Biochemist: How does this 70-residue minibinder sit on its target, a TY-Chap central domain-containing protein from Chloroflexota?

Starting design: RIIQPNYADAYRLKKIEETEDDDEKEEAAERMIRRLERQKERRGEGEEDEAEDEFLRRAKEALEKVRRRQ

Target: MVFKRPAKKQNEADLQSYASTVAQILLGIGIDPQQAAMPVQQGYGWNFKRGSALVEIYIAVHEGVGYLQVLSPLIELPQANLLPLYRRLLEINLQITAAALGIHNDVVYVFHERPLEGMDAKEAGDIINMIGGYADDLDDKLVQEFGGRLYGRI

Predicted structure:
């Protein structure tokens, strides 16, 4: 369970402003935000490739509070030797900055989530670049060491 | 927390459906089906996930189509 404290409730105009900020960041790194945009049930979403890695960006609301979430699926879990992999993920979690590794539905992710309140464009851009960098670095290393399958490979 | 937990599966399924190589498509679809069935089994019969069930249906459809061509 992630510890959370109440934060300011988010409105749609604020979400649109943050979505525009993300779109400008994507433009600045050479990604067409209209092409990267994807329909989501609530909020805004984008995806693009960075090297081998798929990067996903969300502006979403949870219990009335808006968040930026940037994440990347890295690998599908291998069939065996999961305990050494899990230990390695925990060790990496103490070595990376402002990011976390986790497992959801047999896929290893690297991710960052923060409230939208107080975030400026530089912070958002740094987060997107950081998660993309970790994802591109880690996916190949984990497959090399433990097997499994790169998420972006069919 | 992953607010959109099914997006990675949606992306992979789309790539499987777009794959032109029949052998590659068949193998990927079979892997996807096995993973989704394990997820459904862990979820339990009383817990519904409409998106995961739809992904499972699409993966099975992709597999059936490639096998009928063989």
């Amino acid at each position: 369970m992630v510890f959370k404290r109440p934060a300011k409730k988010q409105n749609e105009a604020d979400l649109q402003s943050y979505a525009s900020t993300v779109a400008q960041i994507l433009l600045g790194i050479g990604i067409d935000p209209q092409q990267a945009a994807m329909p989501v049930q609530q909020g805004y979403g984008w995806n693009f490739k960075r090297g081998s890695a798929l990067v996903e960006i969300y502006i979403a609301v949870h219990e009335g509070v808006g968040y930026l979430q940037v994440l990347s699926p890295l690998i599908e879990l291998p069939q065996a030797n999961l305990l050494p992999l899990y230990r390695r993920l925990l060790e990496i979690n103490l070595q990376i900055t402002a990011a976390a590794l986790g497992i959801h539905n047999d896929v290893v992710y690297v991710f960052h989530e923060r409230p939208l309140e107080g975030m400026d464009a530089k912070e958002a851009g740094d987060i997107i670049n950081m998660i993309g960098g970790y994802a591109d670095d880690l996916d190949d290393k984990l497959v090399q060491e433990f097997g499994g399958r790169l998420y972006g490979r069919i | 927390r992953i607010i959109q937990p099914n997006y990675a599966d949606a992306y992979r399924l789309k790539k499987i459906e777009e794959t032109e190589d029949d052998d590659e498509k068949e193998e990927a679809a079979e892997r996807m089906i096995r993973r989704l069935e394990r997820q459904k089994e862990r979820r339990g019969e009383g817990e519904e996930d409409e998106a995961e069930d739809e992904f499972l249906r699409r993966a099975k459809e992709a597999l059936e189509k490639v096998r009928r061509r063989q």

Structural biologist: It has no reliable placement. Every structure and binding outcome here is computed, not measured.

Biochemist: Do P5E and E24Y strengthen its binding?

Structural biologist: No, predicted binding gets weaker. The substitutions lie in binder helices 1 and 2, but neither design docks convincingly, so contacts can't explain it.

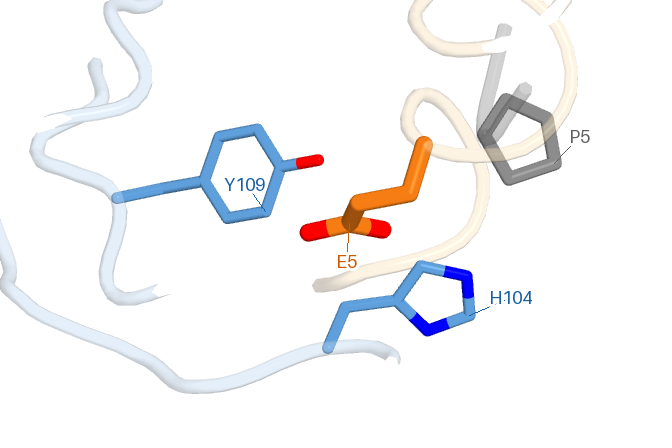
P5E, old side chain gray and new orange, with target His104 and Tyr109 in blue. These views use one predicted model apiece and draw its polar contacts as dashes; the description keeps to bonds found in a majority of the models.

Biochemist: I only have budget for improvements. Does A8M with E52Q qualify?

Structural biologist: It doesn't; predicted binding goes down. With a larger side chain in helix 1 and a charge removed from helix 3, the placement remains unresolved.

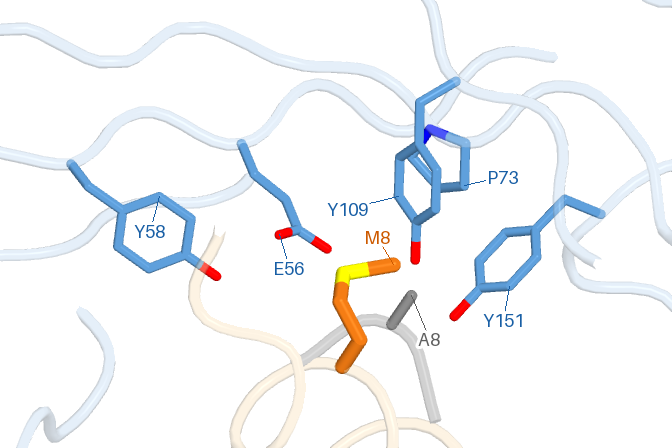
A8M with target Glu56, Pro73 and Tyr151.

Biochemist: Would Y7S with R12S tighten or loosen the grip?

Structural biologist: Neither, the prediction suggests, though a pose emerges. In helix 1, Ser7 touches target Met38 and hydrogen-bonds to Glu56 and Tyr58, while Ser12 bonds to target Tyr151. The starting design stays.

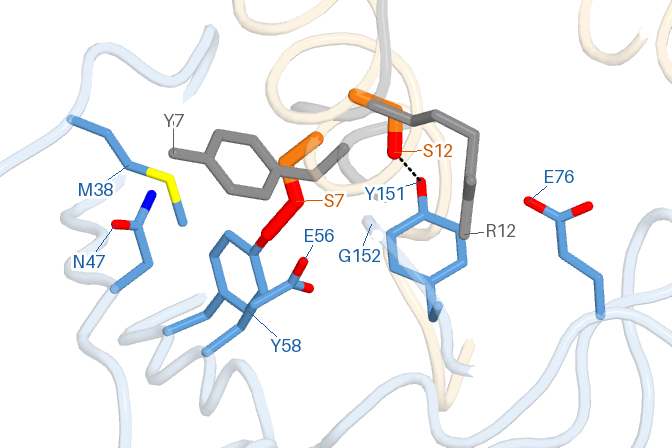
Y7S and R12S with target Met38, Glu56, Tyr58 and Tyr151.

Biochemist: Is Q39A with E52D expected to keep, gain or lose binding?

Structural biologist: It is expected to gain, and becomes the best design so far. The binder now settles, with Ala39 in helix 2 against target Asn105 and Asp52 in helix 3 hydrogen-bonding to it. Shorter side chains may let that target loop approach, but either substitution could be responsible.

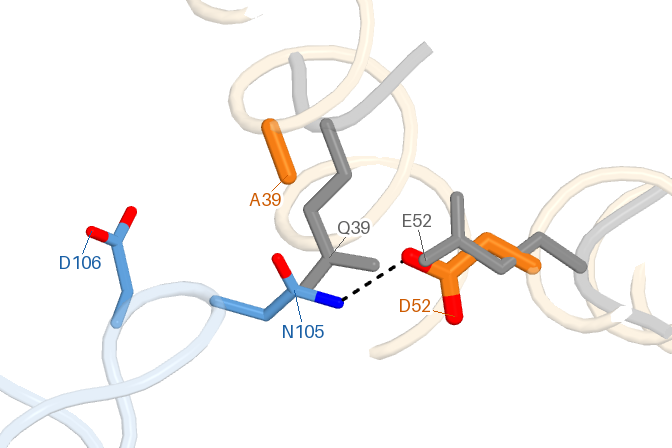
Q39A and E52D with target Asn105 and Asp106.

Biochemist: Briefly: Q4A plus R12L, and binding?

Structural biologist: A predicted improvement, so both carry forward. Ala4, in the binder's opening loop, rests on target Tyr58, where glutamine had no lasting contact. Leu12 gives up arginine's backbone hydrogen bonds and salt bridge to target Glu76, lying against target Tyr151 and Gly152. Nonpolar packing may suit both spots. Binder Lys15 also reaches target Gly152 and Ile154.

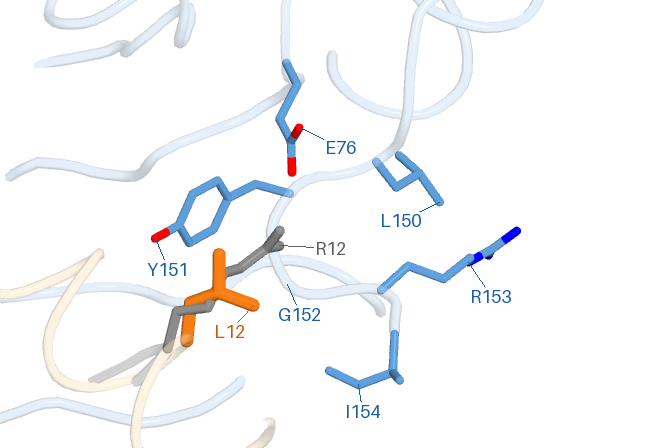
R12L with target Glu76, Tyr151 and Gly152.

Biochemist: Do I2L and T19F strengthen that design's binding?

Structural biologist: No, modelled binding weakens. In the binder's loops, residue 2 moves from target Leu71 to His104, and Phe19 packs against target Ile154, which threonine only grazed. These contacts don't explain the decline.

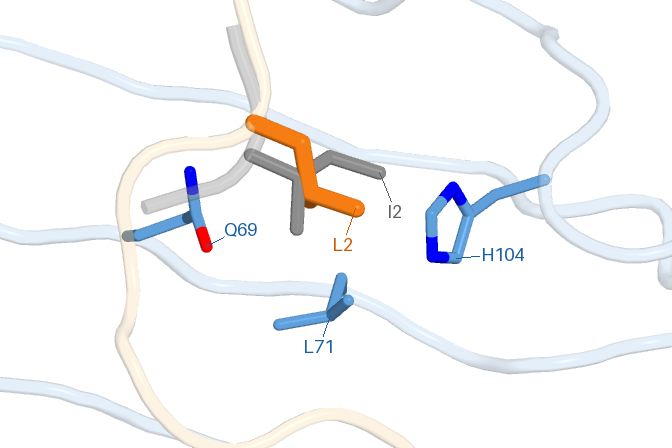
I2L with target Gln69, Leu71 and His104.

Biochemist: Does I3V with T19K earn a place in my budget?

Structural biologist: It doesn't; predicted binding falls. The smaller Val3 shifts from target Ala60 to His62 and Gln69. Lys19 meets target Ile154, but binder Arg31 loses its hydrogen bond to target Arg153's backbone. Either rearrangement might be the cost.

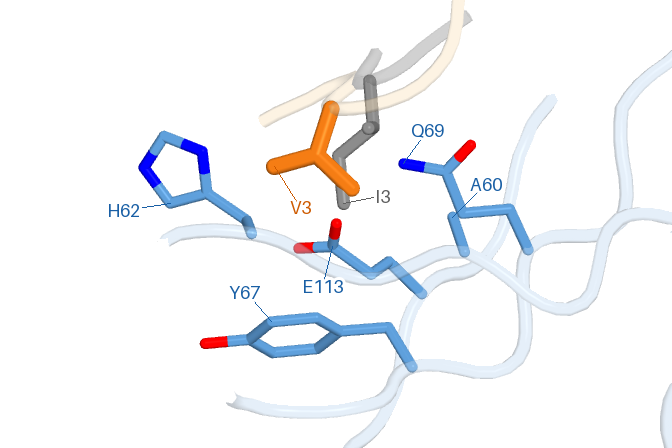
I3V with target Ala60, His62 and Gln69.

Biochemist: Would K15Y with R38K tighten or loosen the grip?

Structural biologist: Loosen it greatly, in the prediction, leaving no dependable pose. Lys15 in helix 1 had hydrogen-bonded to target Gly152's backbone, and Arg38 in helix 2 had paired with target Asp106. Tyrosine may be too bulky, or lysine a poor stand-in for arginine's broad charged tip.

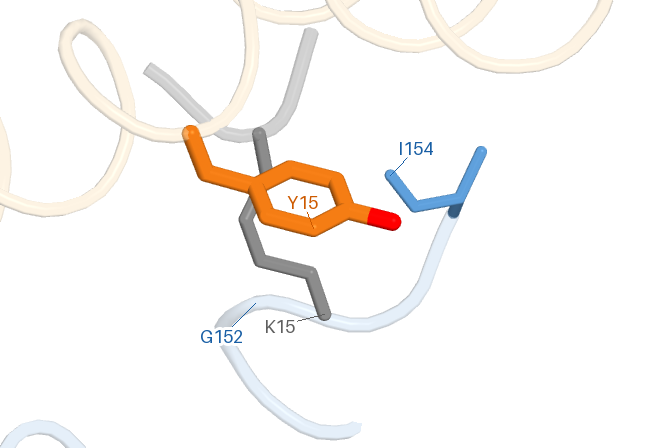
K15Y with target Gly152 and Ile154.

Biochemist: Should L12D with K15E keep, gain or lose binding?

Structural biologist: It is expected to lose a lot. Asp12 still lies against target Tyr151 and Gly152, but Glu15 drops lysine's contacts, and binder Ala28 leaves target Ile154. Added negative charge near target Glu76 is plausibly unwelcome.

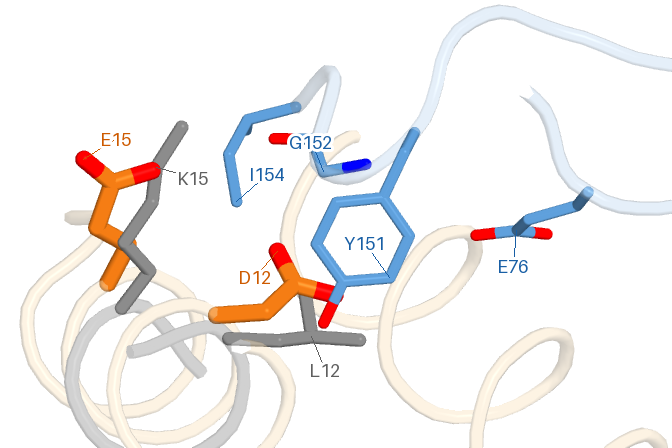
L12D and K15E with target Glu76, Tyr151, Gly152 and Ile154.

Biochemist: Briefly: A28V plus A39L?

Structural biologist: They severely impair predicted binding, and the placement becomes uncertain. These helix 2 alanines sat against target Ile154 and Asn105 respectively, so at least one spot probably lacks room for more bulk.

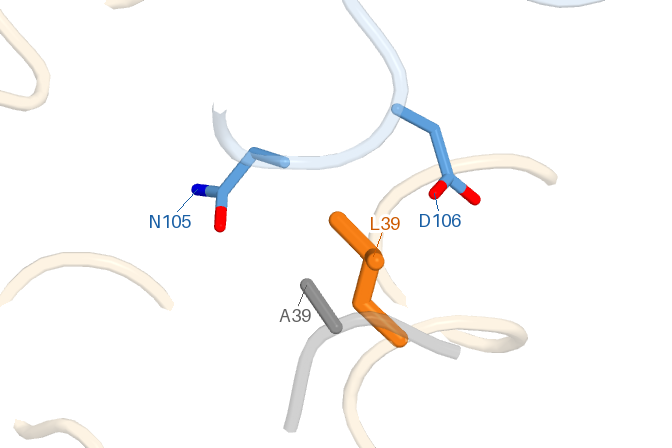
A39L with target Asn105 and Asp106.

Biochemist: Do P5I and D52A strengthen binding?

Structural biologist: Yes, predicted binding rises greatly, making this the best design so far. Ile5, in helix 1, lies on target His104 as proline did, and binder Ala4 gains a backbone hydrogen bond to target Gln69. Ala52 gives up the bond to target Asn105, but binder Asp49 supplies one and Leu36 packs there too. The binder seems to reseat itself, though neither substitution alone can be credited.

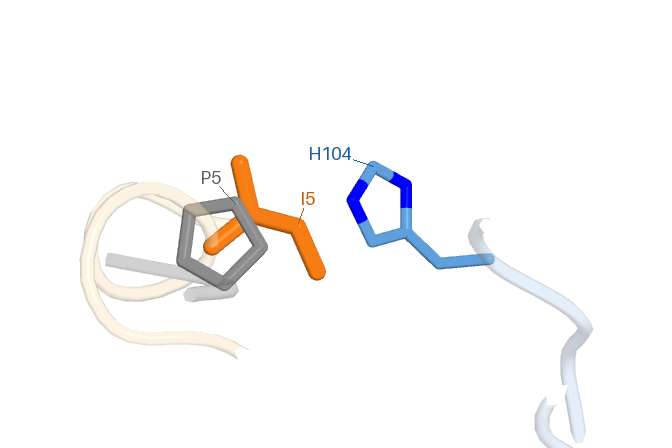
P5I with target His104.

Biochemist: Does R31E with R35S qualify for my budget?

Structural biologist: It doesn't; computed binding drops sharply, with no settled pose. In helix 2, Arg35 had formed a salt bridge with target Glu76 and packed against Asp106 and Val107. Arg31 had bonded to the target backbone at Arg153 and Ile154, despite the like charge of target Arg149 nearby. Neither replacement offers arginine's reach or charge.

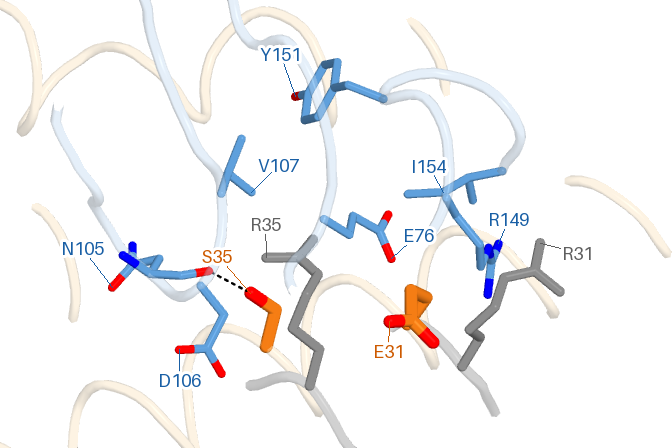
R35S and R31E with target Glu76, Asp106, Arg149 and Ile154.

Biochemist: Would I2M with D9H tighten or loosen the grip?

Structural biologist: Loosen it considerably, as modelled. Met2 loses isoleucine's hold on target Phe111, and binder Ile3 leaves target His62. In helix 1, Asp9 had hydrogen-bonded to target Tyr151; His9 has a backbone bond there and also bonds to target Asn105. Loosening the opening loop may outweigh that gain.

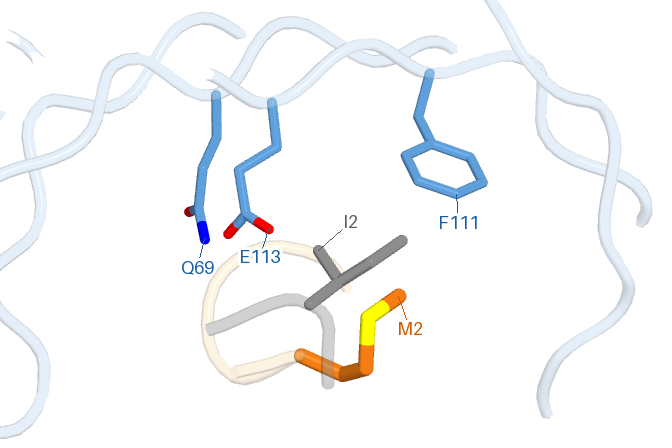
I2M with target Gln69, Phe111 and Glu113.

Biochemist: Is I2L with Y11N expected to keep, gain or lose binding?

Structural biologist: A gain is expected, and this candidate becomes the best design so far. Leu2 keeps target Phe111 and adds Gln69 and Glu113, while binder Ile3 and Ile5 gain target Val61 and Tyr109 respectively. In helix 1, Asn11 sheds tyrosine's packing on target Leu54. The fit along the target's strands seems closer, but I2L fared worse alongside T19F, so its partner or surroundings probably matter.

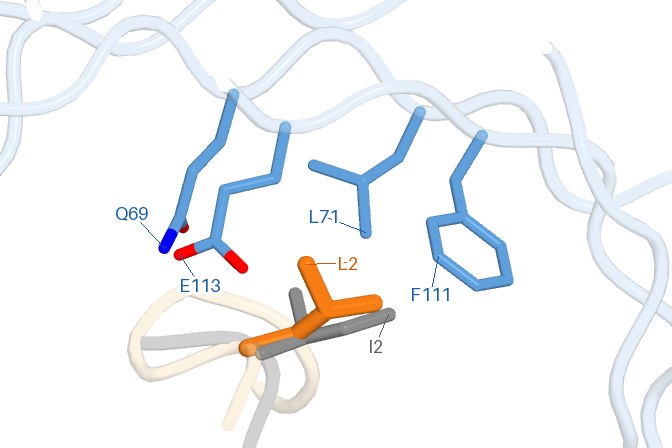
I2L with target Gln69, Phe111 and Glu113.

Biochemist: Briefly: I16T plus R42T?

Structural biologist: They impair predicted binding. Thr16, in helix 1, loses a glancing contact with target Ile154, and Thr42, in helix 2, loses the salt bridge to target Asp106. Binder Arg38 takes over that bridge but drops a hydrogen bond to target Gln79, and binder Ala39 slips off Asp106.

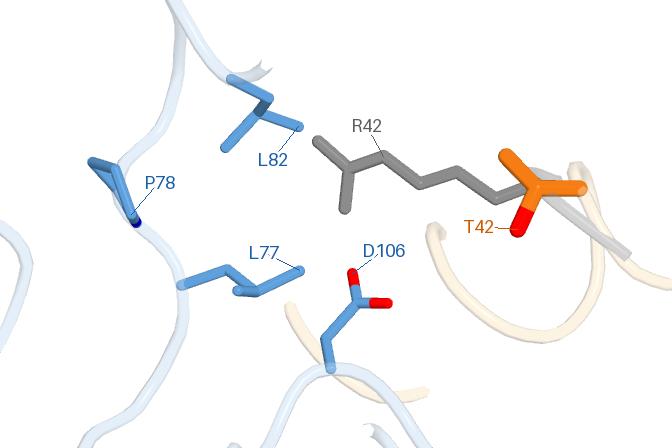
R42T with target Leu77, Pro78 and Asp106.

Biochemist: Do A4Q and R35E strengthen binding?

Structural biologist: No, predicted binding gets far weaker, and no reliable pose remains. Glu35 puts a negative charge where arginine lay against target Glu76 and Asp106, so repulsion is likely. Gln4 may also crowd target Tyr58, where alanine fitted.

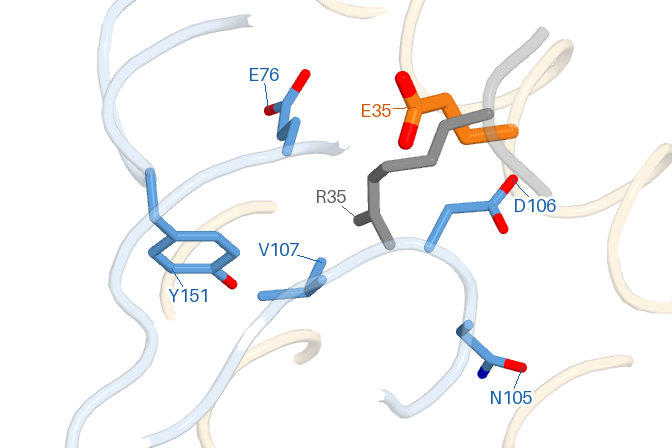
R35E with target Glu76, Asn105, Asp106 and Val107.

Biochemist: Does R42N with A52G merit the budget?

Structural biologist: It doesn't; predicted binding is about flat, so neither is kept. Gly52, like alanine, only brushes target Asn105. Asn42 loses the bridge to target Asp106, and binder Arg38 again takes over. Arg42 therefore seems replaceable, and its lost bridge alone may not explain the decline with I16T and R42T.

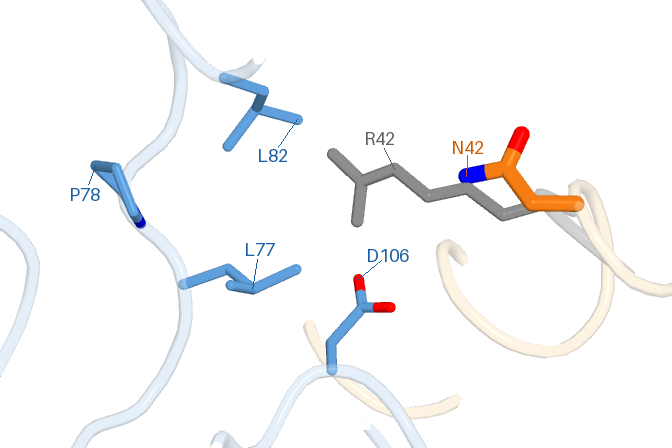
R42N with target Leu77, Pro78 and Asp106.

Biochemist: Which candidate is best overall?

Structural biologist: The one carrying I2L, Q4A, P5I, Y11N, R12L, Q39A and E52A. It has a confidently modelled interface and far better predicted binding than the start.

Final design: RLIAINYADANLLKKIEETEDDDEKEEAAERMIRRLERAKERRGEGEEDEAADEFLRRAKEALEKVRRRQ

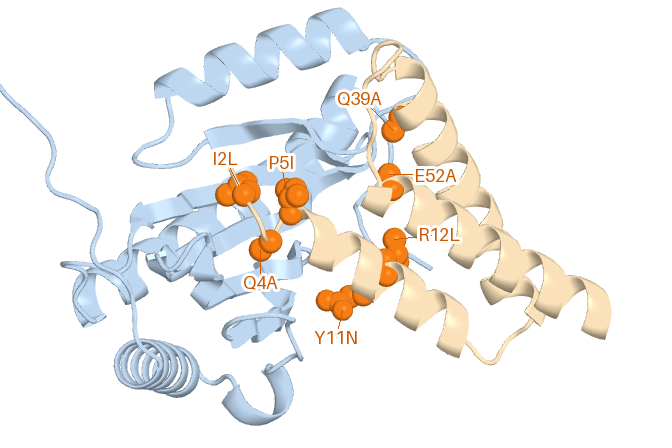
The final complex, target pale blue and binder pale orange, with side chains that differ from the start as orange spheres.

Biochemist: What does this target want from a binder?

Structural biologist: The predictions favor branched nonpolar side chains at binder positions 2, 3 and 5, covering the target's strands around Phe111, Ala60 and His104, with alanine at 4 against target Tyr58. Along helix 1, they favor Asp9 and Leu12 at target Tyr151, and Lys15 at target Ile154.

In helix 2, they favor Arg31 bonding to the target's tail, Arg35 at acidic target Glu76 and Asp106, and Arg38 within reach of target Gln79 or Asp106, with small side chains at 28 and 39.

They disfavor acidic residues at binder positions 12, 15, 31 and 35, and extra bulk at 28 and 39. Because the substitutions come in pairs, each single-position preference remains an inference.